Engineer: A loop tryptophan stands out at this site on RimI, the ribosomal protein S18 acetylase from Bacillales.

The target sequence is: MKFLTTNVWDETLWLNIKDIYYEAFPDHGAKPEKIIRNMFEKGLCTFHIGIEENKPVAMALTGSTKESQYLIIDYLAVKKANQRQGIGNELSLYIKNWAVNQQSFQSILLEVEAEKASENLNRIHFWESCGFILLNDYIHHYIWVPEPYLAMVLPLHQTSPPSSGKEAFNHITNFHRQSFKIVNSNN

The starting nanobody is: EVQLVESGGGLVQPGGSLRLSCAASGFTFSKYTMSWVRQAPGKGLEWIGRISSGGSTYYNPSLESLVTISRDNSKNTLYLQMNSLRAEDTATYYCARFKTEDFSKHNDIVYWGQGTTVTVSS

The predicted pose of the binder on its target:
């Protein structure tokens, strides 16, 4: 499998991967295309694409705010037809190695749904198999949805990663806040 | 200037019904997803539901049998119909506009109304 990483918005690339994104995140709560495009224009995010036989089979959106030492995995999705083939683990390992090579990140952060259902537990176990540690001391509640969230962290160095979910969510929520700022809005 | 003004709160008996209104001004109302949120005394904010620009509704599952959200774009007004009210529905009710036109769970809402208080008591 080949990998592509870009921090520049590319319309042709988006047309080739958007179905993977919408297939995986079909509800109306995921970031709209307009917001993702603006995140690229602001330099907040990066696509990582898994390619087999010249076709996209997986995509991830990662991001970081200016001067942050934390990379956020916002979305990671494998095309439904290609799932259960270890592609998600390969893409996660690629992102980890890419993040280390940037030399600016101490840890990778993400969030998962906290409710005890088999699907949510499987997602937590997936990220644990990628080396992420669940921070279960703090449950985050977004106002606009009923489901609660937990943070997970992957330390990249022997430095001090977030040791609490509250600290991790301070970084995660700041990233989301910056993602929704419009370039020509009142900053 | 964006303004949201809720009205229609008051005292209602258990089992009763109430319709709340939110008058919107200062933006193109018809383009925005709108939400209702409530806060019971001493409690945190609880999301009730939202309505898209096209009229699609999404509700908190714990409340969906009790509430109906609607909008009248010609009057720039958002509505919340509440039925079979219980004492636990006593709260201040707020309408809210997302900063962007479309909903996202991570969107940091910029604009709130002042709220209208509903008291459910016999």

How do they meet?

Analyst: That tryptophan, target W144, lies against the binder's framework, CDR1 and CDR3, and CDR3 also reaches the target's H28 loop and the helix carrying F180. Numbering is sequential along each chain, not an antibody scheme. All structures and binding changes here are computed, with no measurement to confirm them.

Engineer: What does the first trial, N107D in the binder's CDR3, do?

Analyst: It is computed to be about neutral, so the starting design remains the reference, our best so far. Aspartate resembles asparagine in shape, and both rest against target F180 while their backbone hydrogen-bonds to target W144.

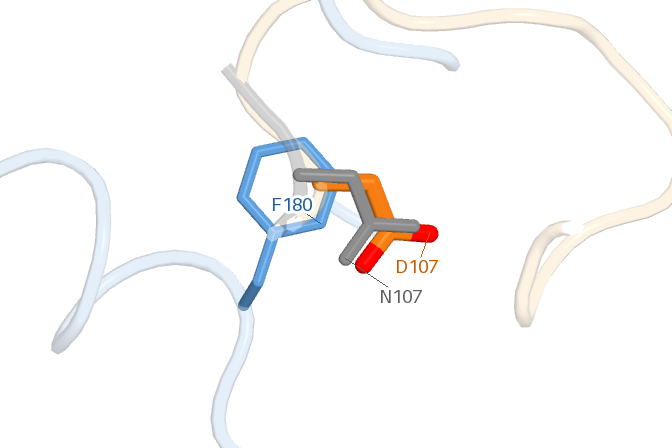
N107D beside target F180, with the old side chain gray, the new one orange and the target blue. Dashes in these pictures mark polar contacts in a single prediction; the text goes by what most predictions agree on, which may be fewer bonds.

Engineer: And S104F, in the same loop?

Analyst: The design is far less likely to bind, by the model. Serine hydrogen-bonds to the target's G29 backbone and touches F180. Phenylalanine cannot make that side-chain bond, which may matter, but no reliable structure emerges to check.

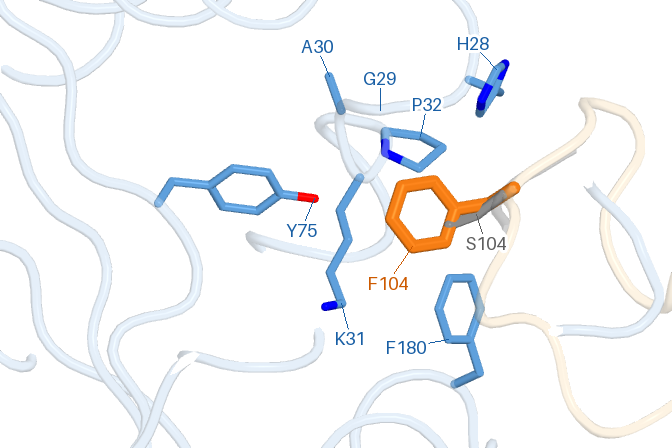
S104F with target residues including G29, K31, Y75 and F180.

Engineer: What about F103L next door?

Analyst: That is computed to be strongly unfavorable. Binder F103 bridges two target loops, touching H28, G29, W144 and V145. With leucine the binder's placement is uncertain; the smaller side chain may fail to span them.

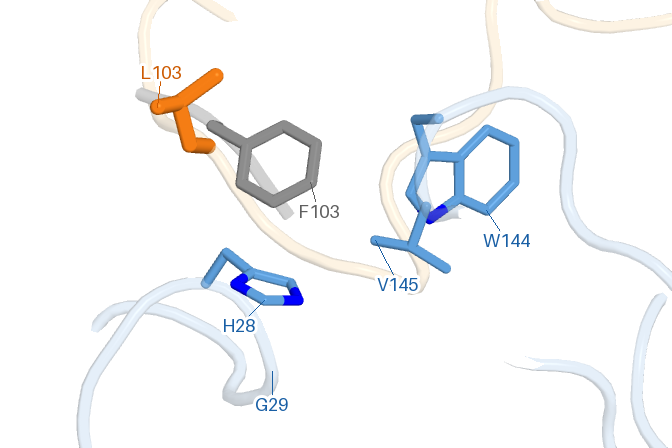
F103L among target H28, G29, W144 and V145.

Engineer: How do F98P and K99S fare together, early in CDR3?

Analyst: The predicted likelihood of binding hardly moves, and neither is kept. Proline still meets target W144, and position 99 still only grazes target F180. Binder D102 gains a salt bridge to target K34, perhaps offsetting binder V37 and W112 losing touch with W144.

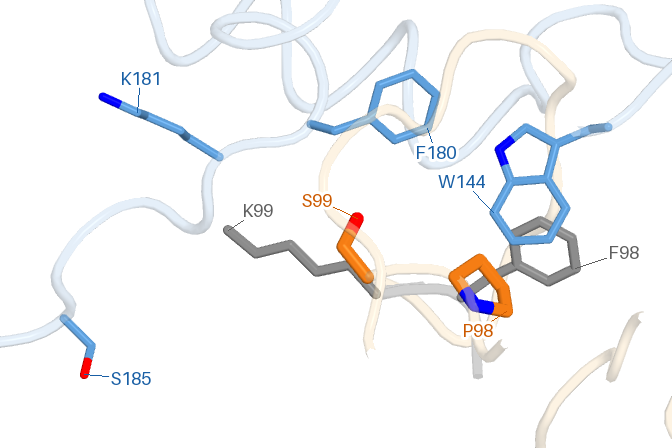
F98P and K99S with target W144, F180, K181 and S185.

Engineer: Back at binder position 107, what does N107L give?

Analyst: A design much less likely to bind, by the model. Asparagine contacts target W144 and F180, whereas the leucine complex is too uncertain to read. Since aspartate is tolerated, I infer a preference for a small polar side chain.

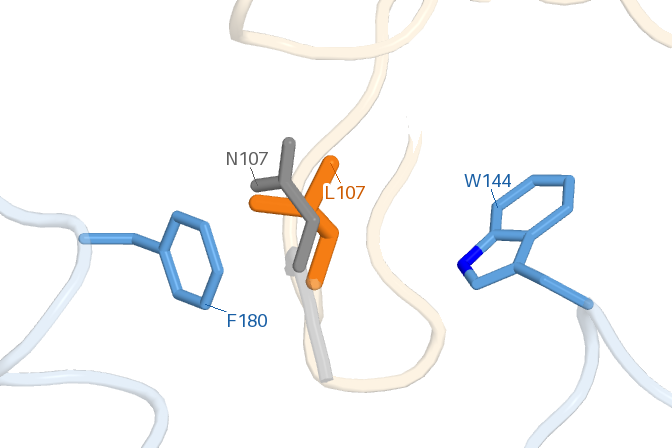
N107L near target W144 and F180.

Engineer: And F103M in the binder?

Analyst: Methionine is computed to be highly unfavorable, with no dependable binding geometry. Two nonaromatic hydrophobic residues now fail here, suggesting that the space between target H28 and W144 suits a flat ring.

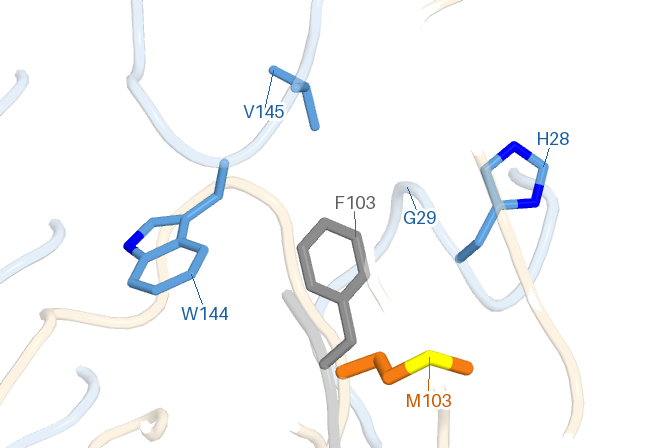
F103M among target H28, G29, W144 and V145.

Engineer: What happens with S35R in CDR1 plus A96G at the base of CDR3?

Analyst: Binding becomes far less likely, by the model. Both original residues are small and lie against target W144. Arginine might crowd it, or glycine might loosen the backbone, but there is no trustworthy structure and the two effects cannot be separated.

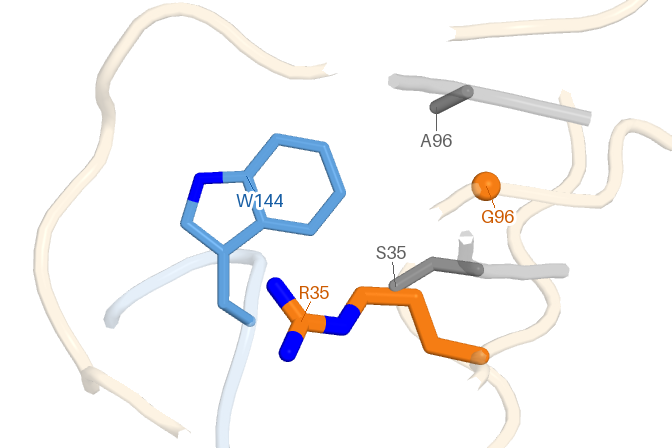
S35R and A96G around target W144.

Engineer: How about T33W in CDR1 with S104H in CDR3?

Analyst: The pair is computed to be favorable and becomes the reference. Binder W33 reaches target H28, where threonine has no stable contact. H104 keeps serine's contacts and adds hydrogen bonds to the target's K31 backbone and Y75, plausibly because its ring can both donate and accept them. Binder R50 gains a bond to the target's W144 backbone, while binder Y58 lets go of H28. Neither substitution can take sole credit.

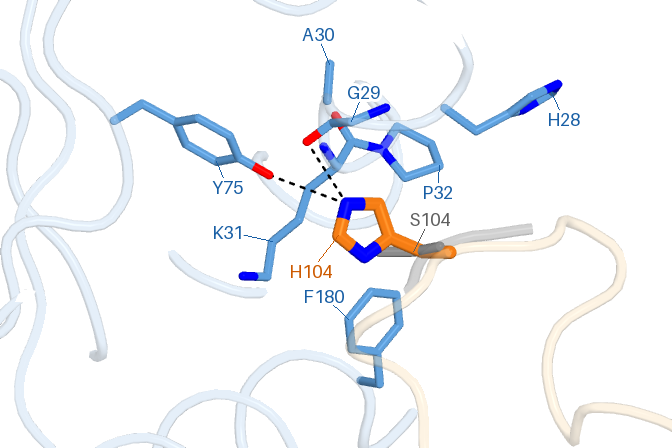
S104H with target residues including G29, K31, Y75 and F180.

Engineer: On that reference, what do K99S and N107D do in CDR3?

Analyst: They make the design far more likely to bind, by the model, and both carry forward. Locally little changes: S99 brushes target F180, and D107 keeps asparagine's contacts. Binder W47, T100 and F103 gain packing against target I143, I35 and V145, respectively, while binder K105 loses its hydrogen bond to target Y149.

Each substitution appears earlier in a neutral trial, so the combination or the new background may matter. A more negative loop could suit target R177 and K181, but the contacts do not explain so large a gain.

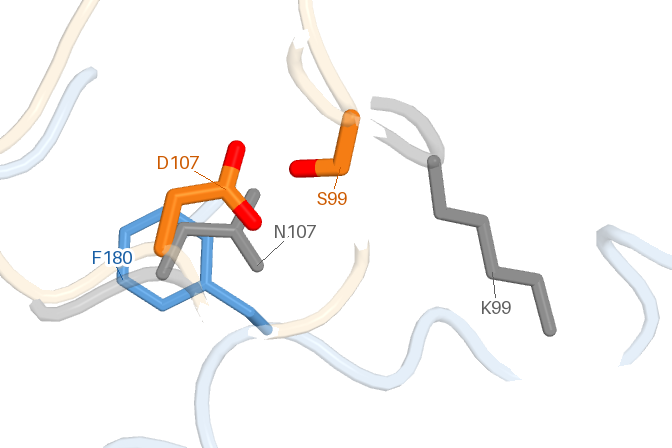
K99S and N107D beside target F180.

Engineer: What follows from F98M with D107H in that loop?

Analyst: The result is computed to be strongly unfavorable. Both positions keep their contacts with target W144, and H107 still touches F180, but binder T100 loses target I35 and binder I109 loses F180. Replacing a small acid with a ring may shift the loop, though methionine could also be responsible.

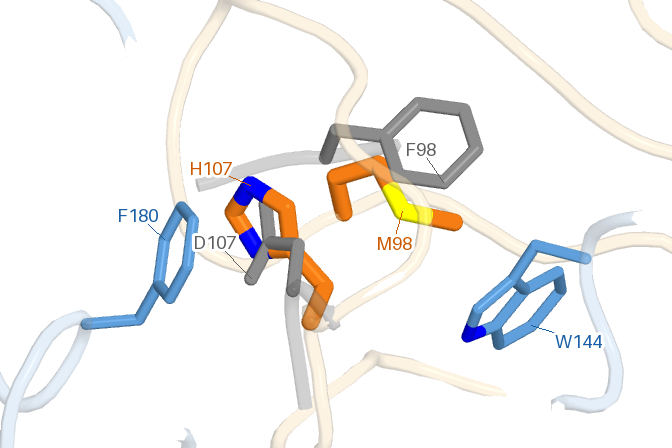
F98M and D107H with target W144 and F180.

Engineer: And D102K with D108T, also in CDR3?

Analyst: By the model, that design is less likely to bind. Position 102 leaves target P32, and T108 only skims target R177, where aspartate forms a salt bridge. Losing that bridge and adding positive charge near a basic surface are both plausible causes.

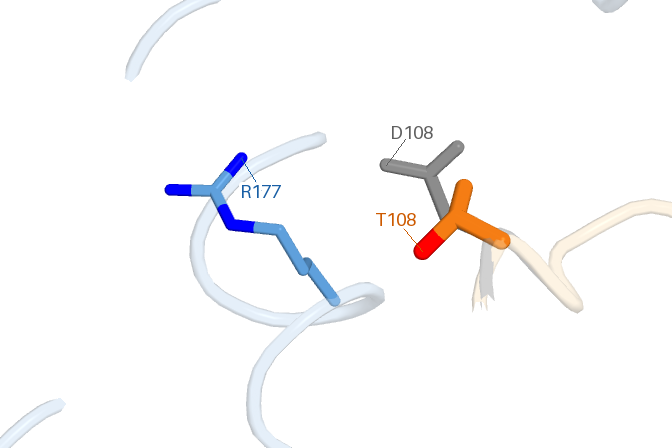
D108T beside target R177.

Engineer: What about F98I and V110I, at opposite ends of CDR3?

Analyst: Together they are computed to be very unfavorable. Binder F98 and V110 both lie against target W144, and the variant cannot be placed reliably. Both replacements are hydrophobic, so shape may be the problem, at either position.

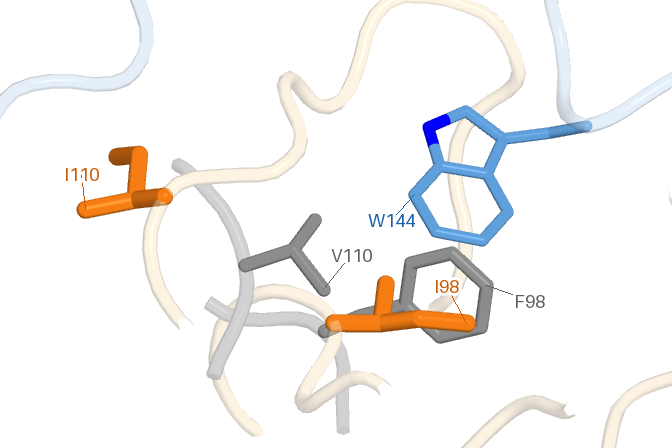
F98I and V110I around target W144.

Engineer: How does I109E fare alone in CDR3?

Analyst: The design is more likely to bind, by the model, and becomes the reference. Glutamate lies against target F180 and K181, as isoleucine does. Its charge probably complements target K181 and R177, although no new salt bridge appears.

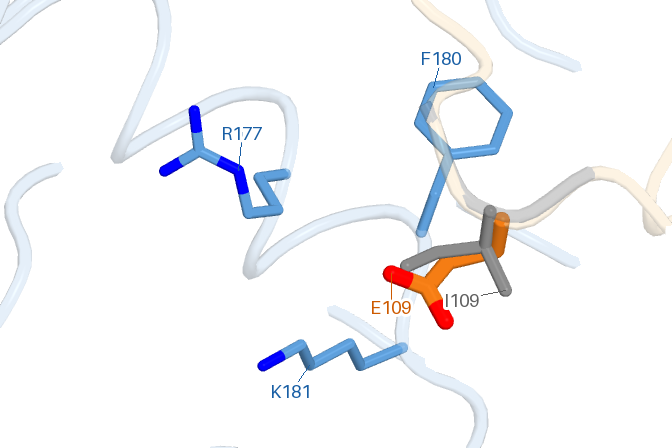
I109E with target R177, F180 and K181.

Engineer: What do H104Y and H106Y do in the middle of CDR3?

Analyst: They leave the design far less likely to bind, by the model. Binder Y104 keeps the hydrogen bond to target Y75 but loses those to the target's G29 and K31 backbone. Binder Y106 still bonds to target E111, but no longer to K31 or H176. The longer tyrosines apparently cannot reproduce the histidines' bonding geometry, though their separate costs are unknown.

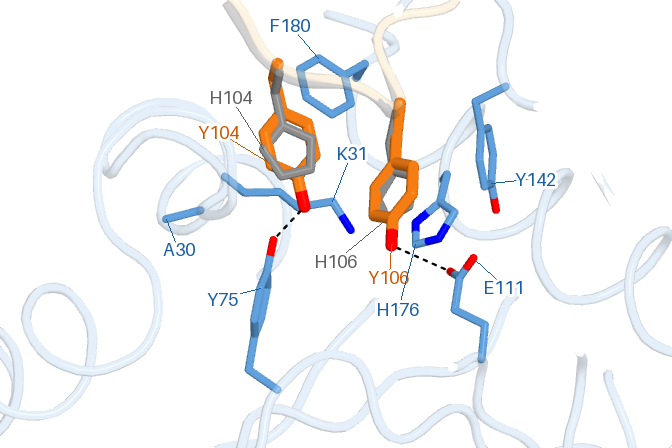
H104Y and H106Y with target residues including K31, Y75, E111 and H176.

Engineer: What if W33T and H104S restore two of the binder's original residues?

Analyst: The reversal is computed to be roughly neutral, so the reference keeps W33 and H104. Neither residue at 33 holds a stable contact in this background. Serine gives up histidine's bonds to target K31 and Y75, while binder F103 and K105 regain contacts with target G29, perhaps compensating. The earlier advantage of T33W with S104H seems to depend on context.

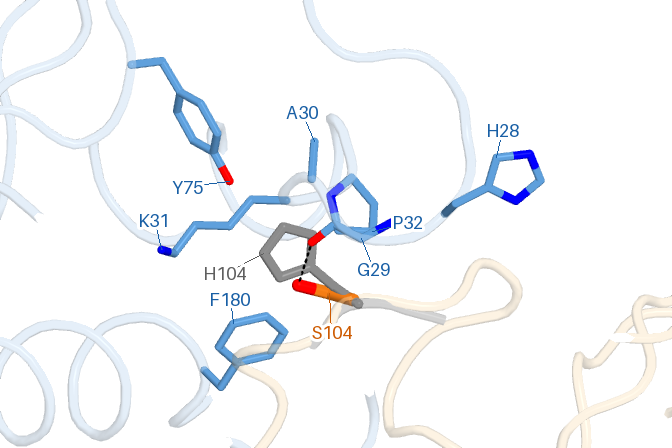
H104S with target residues including G29, K31, Y75 and F180.

Engineer: Which design is best overall?

Analyst: The one carrying T33W, K99S, S104H, N107D and I109E. By the model, it is far more likely to bind than the start, and its interface is confidently predicted.

Its sequence is: EVQLVESGGGLVQPGGSLRLSCAASGFTFSKYWMSWVRQAPGKGLEWIGRISSGGSTYYNPSLESLVTISRDNSKNTLYLQMNSLRAEDTATYYCARFSTEDFHKHDDEVYWGQGTTVTVSS

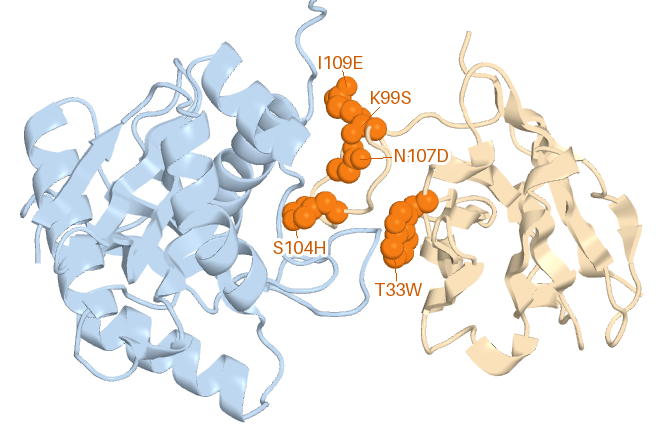
The final complex, with the target pale blue, the binder pale orange and side chains that differ from the start as orange spheres.

Engineer: What does this target want from a binder?

Analyst: The predictions favor a hydrophobic cradle for target W144, formed by binder V37, W47, F98, V110 and W112, with an aromatic F103 bridging the two target loops. They favor serine or histidine at binder position 104, histidine at 106 among target K31, E111 and H176, and a small polar residue at 107. Acidic side chains at 107 to 109 appear to suit the region around target R177 and K181.

In the binder, they disfavor leucine or methionine at 103, phenylalanine at 104 and leucine at 107. From paired substitutions, they also argue against tyrosines at 104 and 106, stripping acids from CDR3, and most of the tested reshaping around target W144.